# Fitting a minibinder to an efflux adaptor subunit

The surface covered by the binder consists of β-strands rich in valine, isoleucine and leucine, bordered by more polar loops and short helical turns. It belongs to the periplasmic adaptor subunit of an efflux RND transporter from a Gammaproteobacteria bacterium, and the sequence may represent just one domain.

Target: MAETIIVPQQALATREGRPGLFVVMEDGKSVAWREVEVGIRDGERVEVAGEGLRGQVVVLGQQLLGDGSPIVISNGSEARP

Starting binder, 67 residues: PPNRGRYRLRPAAGPEKGRPEVERLLREINARVDAAESPEEAERIIARRLKPMERDFPDYTFVQDFQ

This is the structural model for those sequences.
Amino acid sequence: MAETIIVPQQALATREGRPGLFVVMEDGKSVAWREVEVGIRDGERVEVAGEGLRGQVVVLGQQLLGDGSPIVISNGSEARP
Amino acid sequence: PPNRGRYRLRPAAGPEKGRPEVERLLREINARVDAAESPEEAERIIARRLKPMERDFPDYTFVQDFQ
């Protein structure tokens, strides 16, 4: 099921010449690589379409990650999980 | 808590506890995002702040809600 969302340009990464995003999995403990189709770019905003584009997306630090990488999300700005 | 699920930056990988400077910056950014009058403004606020954060905190991974 494809979804269209808006992300900051920094969220887009390239793997093997293909654009995509890392999305946080439902358990909140790992990320998955999702290839996307890049649509309209308007300055720092980018429309992307793809499957599994739900919840949270990585916007910085993609060089530290691969498909399935574990992560720890902390509550840096809001105290409520 | 309004808007907590839509426009949040959170540290994700790297040190288990954040540096106080990072916590302070994220709190400031998210407050501006929460006050934004449109999703476009919120996205611009986040995007502009990400550039210096990438250089200052290369060990960090940050995530954003997009629903």

All structures and binding effects here are computed estimates that only experiments could confirm. Each mutant carries one edit to the binder and is compared with the best design so far, initially the starting binder.

## The second strand and its flanking loops

Problem: Is the binder predicted to bind the target better with F66V?

Solution: No, about the same, so F66 stays. In the binder's terminal loop, F66 lies against target I5 and the stretch from L53 to V57. Valine loses target L53 and Q56 but keeps the other contacts, including a backbone hydrogen bond to G55. At this stage, a smaller hydrophobic side chain apparently suffices.

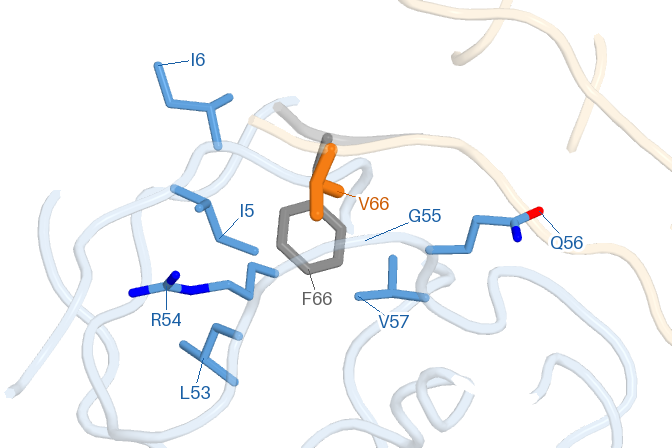
F66V near target I5 and L53 to V57, with the old side chain gray, the new one orange and target residues blue. In every panel, a dashed line is a polar contact in that particular model; only those that persist from model to model count as bonds in the text.

Problem: Is the D65P mutant expected to retain less affinity than the best design so far?

Solution: No, it holds more and becomes the best design so far. Both residues only graze target G55 and Q56 from the binder's second strand, but neighboring F66 now reaches target L21. Proline restricts the backbone and may steady the strand's end, helping that ring settle in.

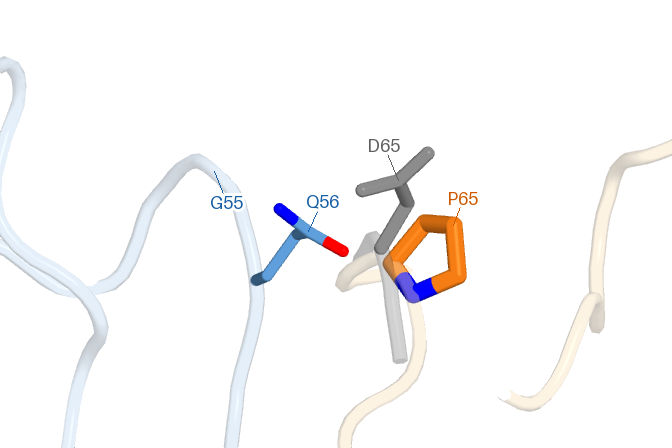
D65P beside target G55 and Q56.

Problem: Compared with the best design so far, does the F62L version have improved predicted binding?

Solution: Yes, greatly, and the edit is carried forward. Like phenylalanine, leucine rests on target L60 and makes backbone hydrogen bonds with V59 and L60. The differences lie elsewhere: binder V63 reaches target I73, binder R10 hydrogen-bonds to target N75, and contacts shift around binder A12 and A13. The smaller side chain may let the strands seat more comfortably.

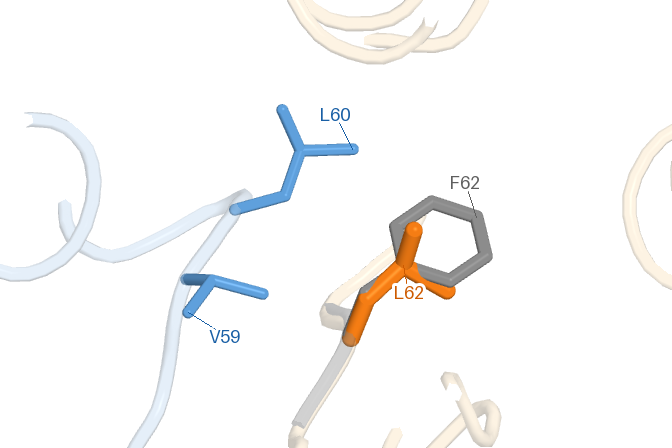
F62L with target V59 and L60.

Problem: Does Y60F leave the binder's predicted affinity intact?

Solution: No, affinity drops, and Y60 stays. In the loop before the binder's second strand, either ring just brushes target L60, G61 and L64. These contacts do not explain why removing the hydroxyl matters.

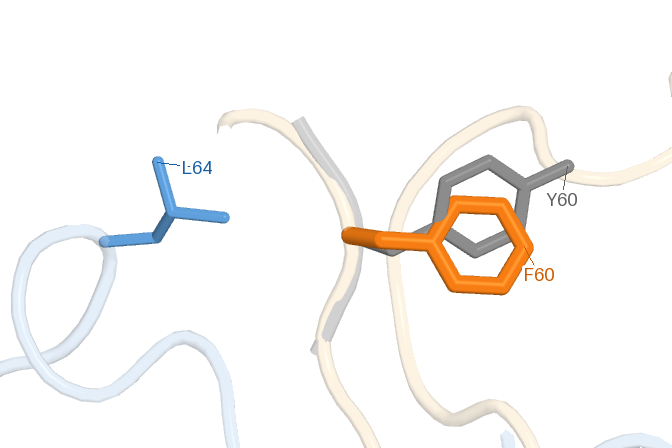
Y60F near target L64.

Problem: Does the binder bind better in the model with Y60S?

Solution: No, far worse, and no reliable bound arrangement emerges. Serine keeps a hydroxyl but gives up the ring. Since tyrosine makes so little contact with the target, its ring and hydroxyl may both serve to support the binder's own loop.

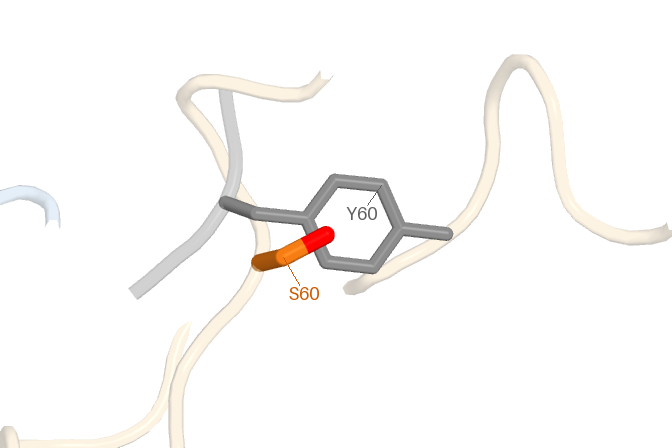
Y60S laid onto the earlier design's pose, with no target residue close enough to draw.

## The helices and the margins of the strands

Problem: Does the A47N mutant retain less predicted affinity than the best design so far?

Solution: Yes, it retains less and is set aside. A47, in the binder's second helix, sits against target E44. Asparagine keeps that contact and adds a hydrogen bond to target Q10, but binder R10 loses its bond to target N75 and binder E40 leaves target R45. The larger side chain may nudge the binder enough to outweigh its new bond.

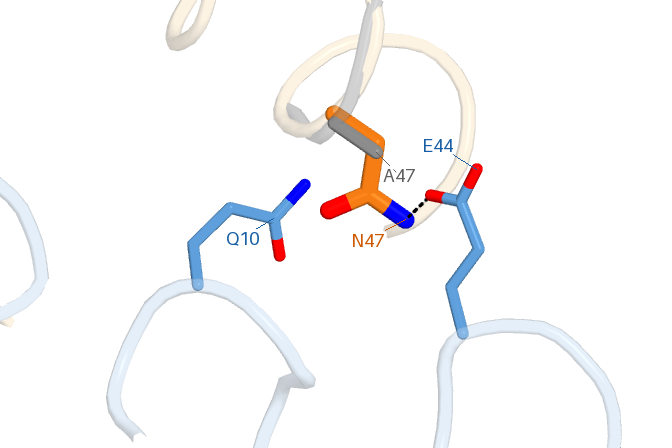
A47N with target Q10 and E44.

Problem: Is binding expected to improve over the best design so far with R10F?

Solution: No, it declines. R10, in the binder's first strand, leans on target I73 and hydrogen-bonds to N75. Phenylalanine loses the bond and only skims target Q56 and I73. A long, flexible side chain with a polar tip seems to suit this spot better than a rigid ring.

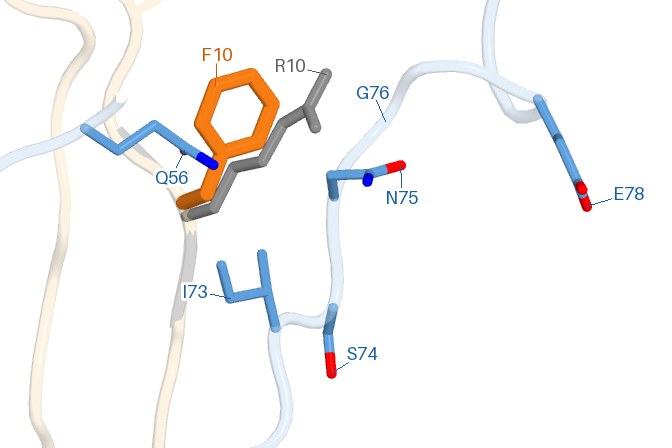
R10F near target Q56, I73 to G76 and E78.

Problem: Does the reversion P65D leave computed affinity intact?

Solution: No, affinity drops sharply, so proline stays. Aspartate forms a hydrogen bond to target Q56, yet binder F66 loses target V7 and L21, and binder T61 loses target V58. This supports the inference that proline helps by positioning its neighbors.

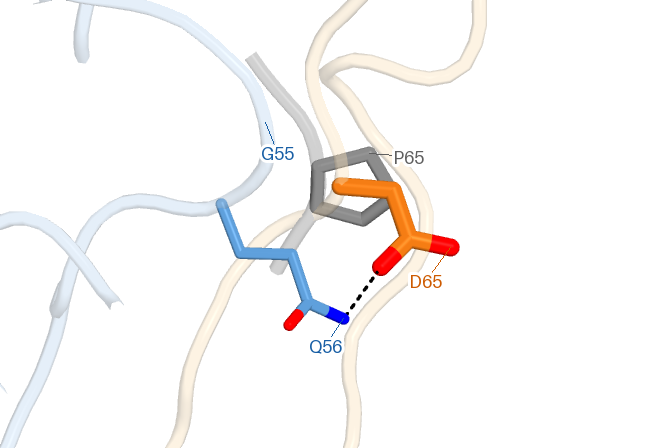
P65D beside target G55 and Q56.

Problem: Is the binder predicted to bind better with D59Q?

Solution: No, worse. This binder loop position has only glancing contact with target L64, before and after. The bond from binder R10 to target N75 disappears, but the local contacts offer no explanation. Aspartate, which often stabilizes turns, is retained.

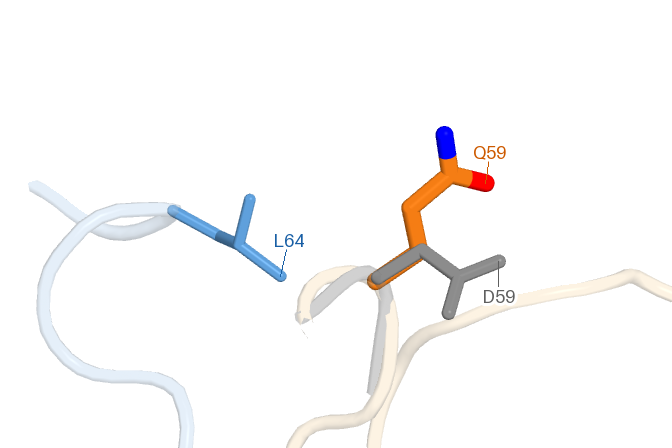
D59Q near target L64.

Problem: Is the E23L mutant expected to retain less affinity than the best design so far?

Solution: Yes, it retains less, and E23 stays. From the binder's first helix, both side chains only graze target S77, and binder R10 again loses its bond to target N75. Leucine gains no packing and probably has little to offer this polar target loop.

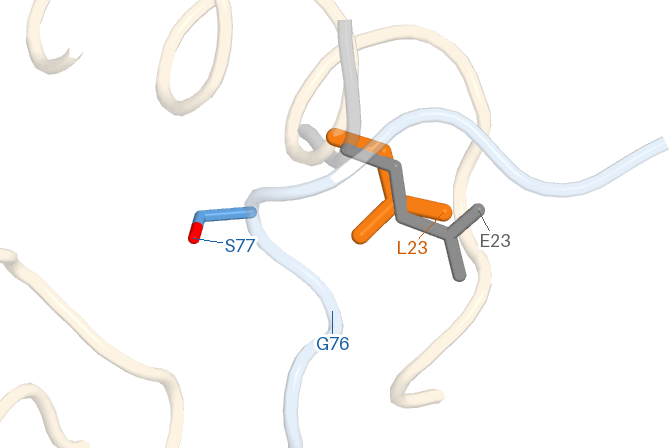
E23L near target G76 and S77.

## The binder's C-terminal end

Problem: Compared with the best design so far, does the Q64N version show improved binding in the model?

Solution: No, binding declines steeply, and the mutant cannot be placed on the target with confidence. Q64, in the binder's second strand, pairs its backbone with target V57 and lays its side chain against V59. Asparagine is one methylene shorter and less suited to β-strands, so it may weaken both packing and pairing.

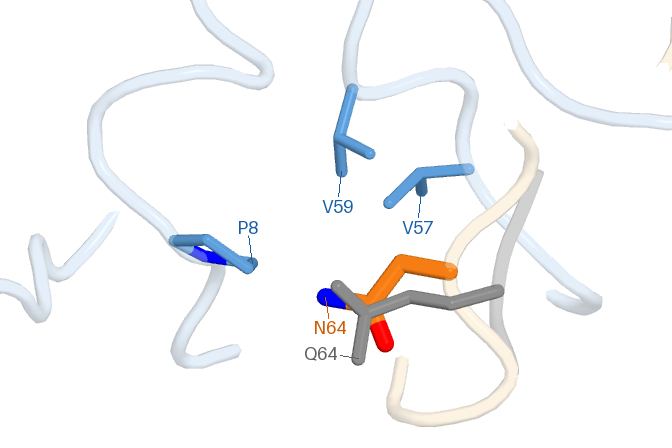
Q64N with target P8, V57 and V59.

Problem: Does F66L leave predicted affinity intact?

Solution: No, affinity drops. By now, binder F66 also reaches target V7, L21 and V23. Leucine keeps the backbone bond to target G55 and the surrounding contacts but misses those hydrophobic residues. Valine was tolerated in the starting binder, so the ring's advantage probably depends on the deeper fit acquired since.

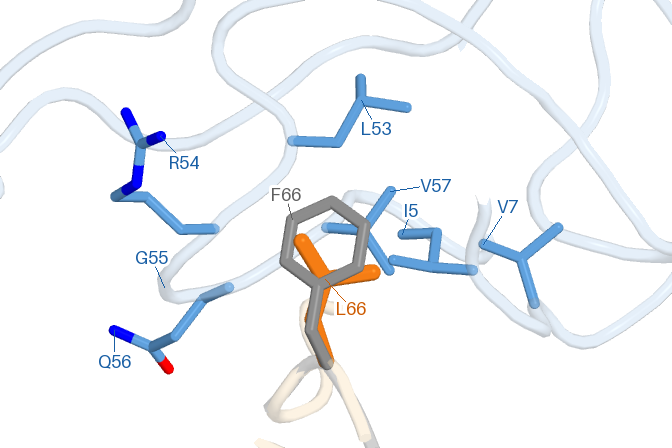
F66L with target I5, V7 and L53 to V57.

Problem: Is the binder expected to bind better with F66H?

Solution: No, much worse, with no dependable model of the complex, so F66 remains. Histidine preserves a flat ring but brings polar nitrogens. Burying them among the target's aliphatic side chains would likely cost hydrogen bonds to water without replacing them.

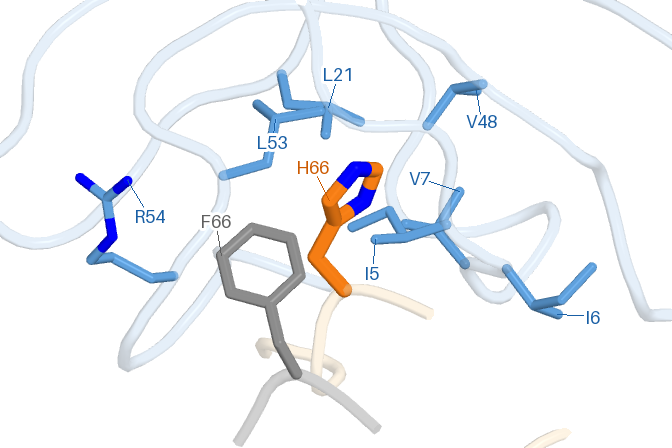
F66H laid onto the earlier design's pose, among target I5, I6, V7, L21, V48, L53 and R54.

## The first strand and the target's C-terminal loop

Problem: Does the P11L mutant retain less computed affinity than the best design so far?

Solution: No, it holds far more and becomes the best design so far. The backbone bond from this first-strand position to target S74 persists, while the binder's first helix engages: E23 hydrogen-bonds to target S74 and touches G76, and binder R27 bonds to the backbone of G76. Leucine may regularize the strand and help seat the helix. Binder R10 loses its bond to target N75, so that bond appears dispensable.

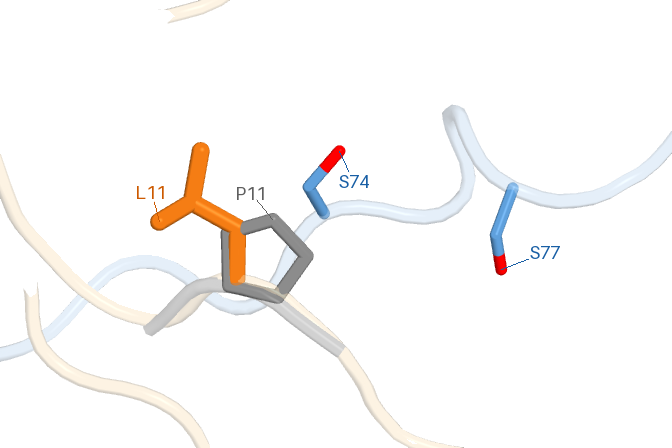
P11L near target S74 and S77.

Problem: Does the R10H version improve on the predicted binding of the best design so far?

Solution: No, binding declines, and R10 stays. Histidine keeps arginine's contact with target I73, adds E78 and hydrogen-bonds to the backbone of S74. These additions leave the decline unexplained, though both rings tried here lack arginine's reach and dependable positive charge.

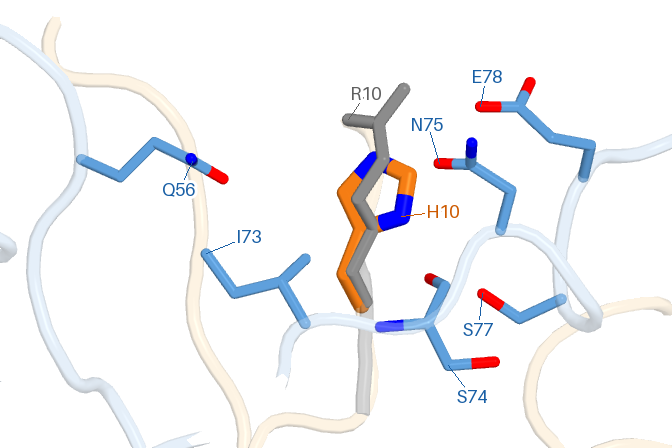
R10H near target Q56, I73 to N75, S77 and E78.

Problem: Does L11Q leave the binder's modelled affinity intact?

Solution: No, affinity drops, and L11 stays. Glutamine keeps the backbone bond to target S74, but binder E23 no longer rests on target G76, nor binder R27 on target S77. Removing proline therefore seems only part of leucine's benefit, and its hydrophobic bulk may help hold the helix in place.

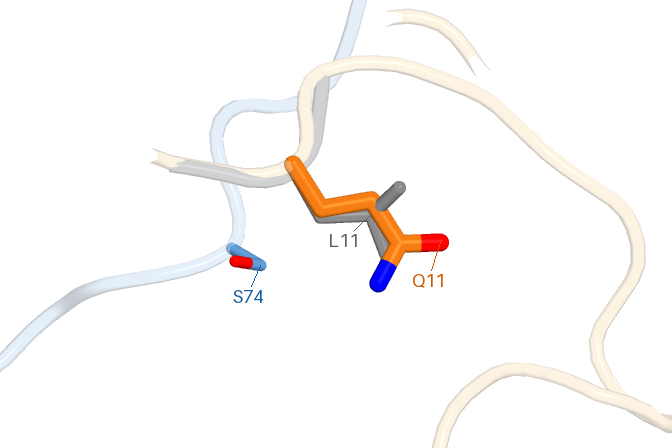
L11Q beside target S74.

## The middle of the second strand

Problem: Is the binder predicted to bind better with the reversion L62F?

Solution: No, worse, so leucine stays. Backbone pairing with target V59 and L60 survives, as does packing against L60, and binder T61 even gains target L65. The contacts do not explain the loss, but the preference for leucine now holds in two backgrounds.

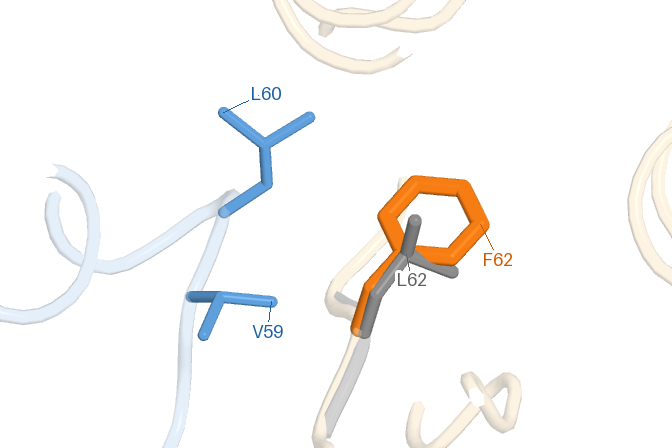
L62F with target V59 and L60.

Problem: Is the I63-bearing mutant, V63I, expected to retain less affinity than the best design so far?

Solution: No, it retains about the same, and V63 is kept. Both side chains lie against target V24, Q56, V57, V58 and I73, although binder E40 loses its packing on target R45. Both are β-branched and hydrophobic, and the extra carbon apparently fits without adding much.

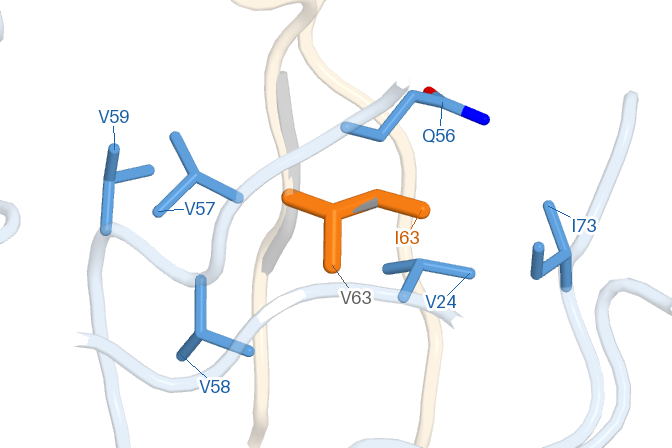
V63I among target V24, Q56 to V59 and I73.

Problem: Compared with the best design so far, does the L62R version have improved predicted binding?

Solution: No, binding declines greatly, and the edit is dropped. Arginine maintains the backbone bonds to target V59 and L60 and still touches L60, while binder L50 loses target Q10. A long, charged side chain probably fits poorly beside the target's leucine, where a compact hydrophobic one fares best.

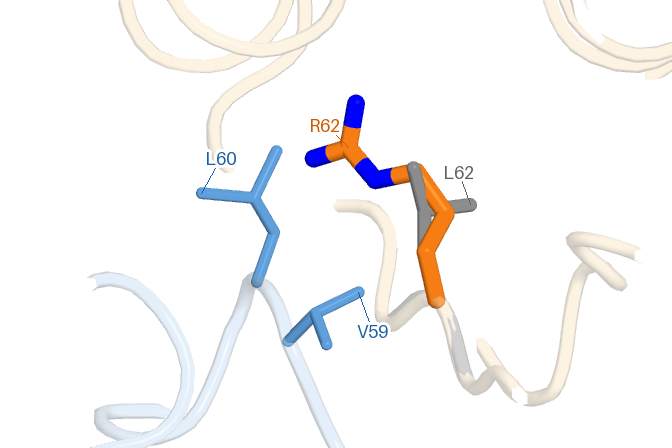
L62R with target V59 and L60.

## The whole interface

The best design overall combines D65P, F62L and P11L. It is predicted to bind far better than the starting binder, with a confidently modelled interface.

Final binder: PPNRGRYRLRLAAGPEKGRPEVERLLREINARVDAAESPEEAERIIARRLKPMERDFPDYTLVQPFQ

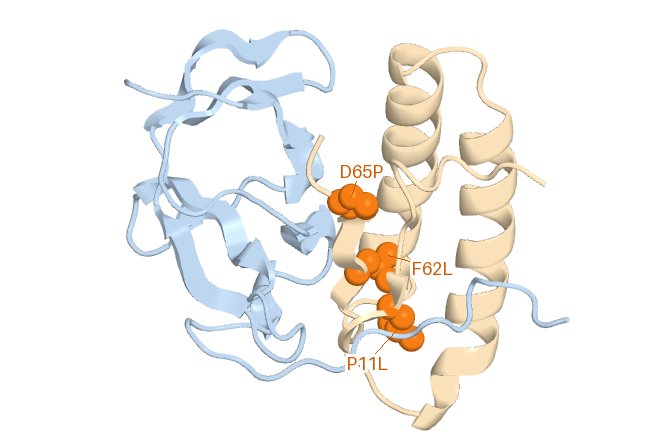
The final complex, with the target pale blue, the binder pale orange and side chains that differ from the start as orange spheres.

The predictions favor a binder that pairs its backbone with the target in two places. Binder L62, Q64 and F66 bond along target G55 to L60, while binder L11 and A12 bond to target S74 and V72. Around these, binder E23 and R27 hydrogen-bond to the target's C-terminal loop, and binder E40 and E43 form salt bridges with target R45, although these last two positions were never edited.

For side chains, the models favor leucine at binder positions 11 and 62, valine or isoleucine at 63, glutamine at 64 and proline at 65. Phenylalanine at 66 fills the hydrophobic site lined by target I5, V7, L21 and V23. Binder R10, E23, A47, D59 and Y60 each fare better than the replacements tried.

The predictions argue most strongly against a charge at binder position 62, a polar ring at 66, a shorter amide at 64, serine at 60 and aspartate at 65. They also caution against choosing an edit for a new hydrogen bond alone: A47N, P65D and R10H each make one and still lose predicted affinity, whereas the favored edits mainly improve the contacts of other binder residues.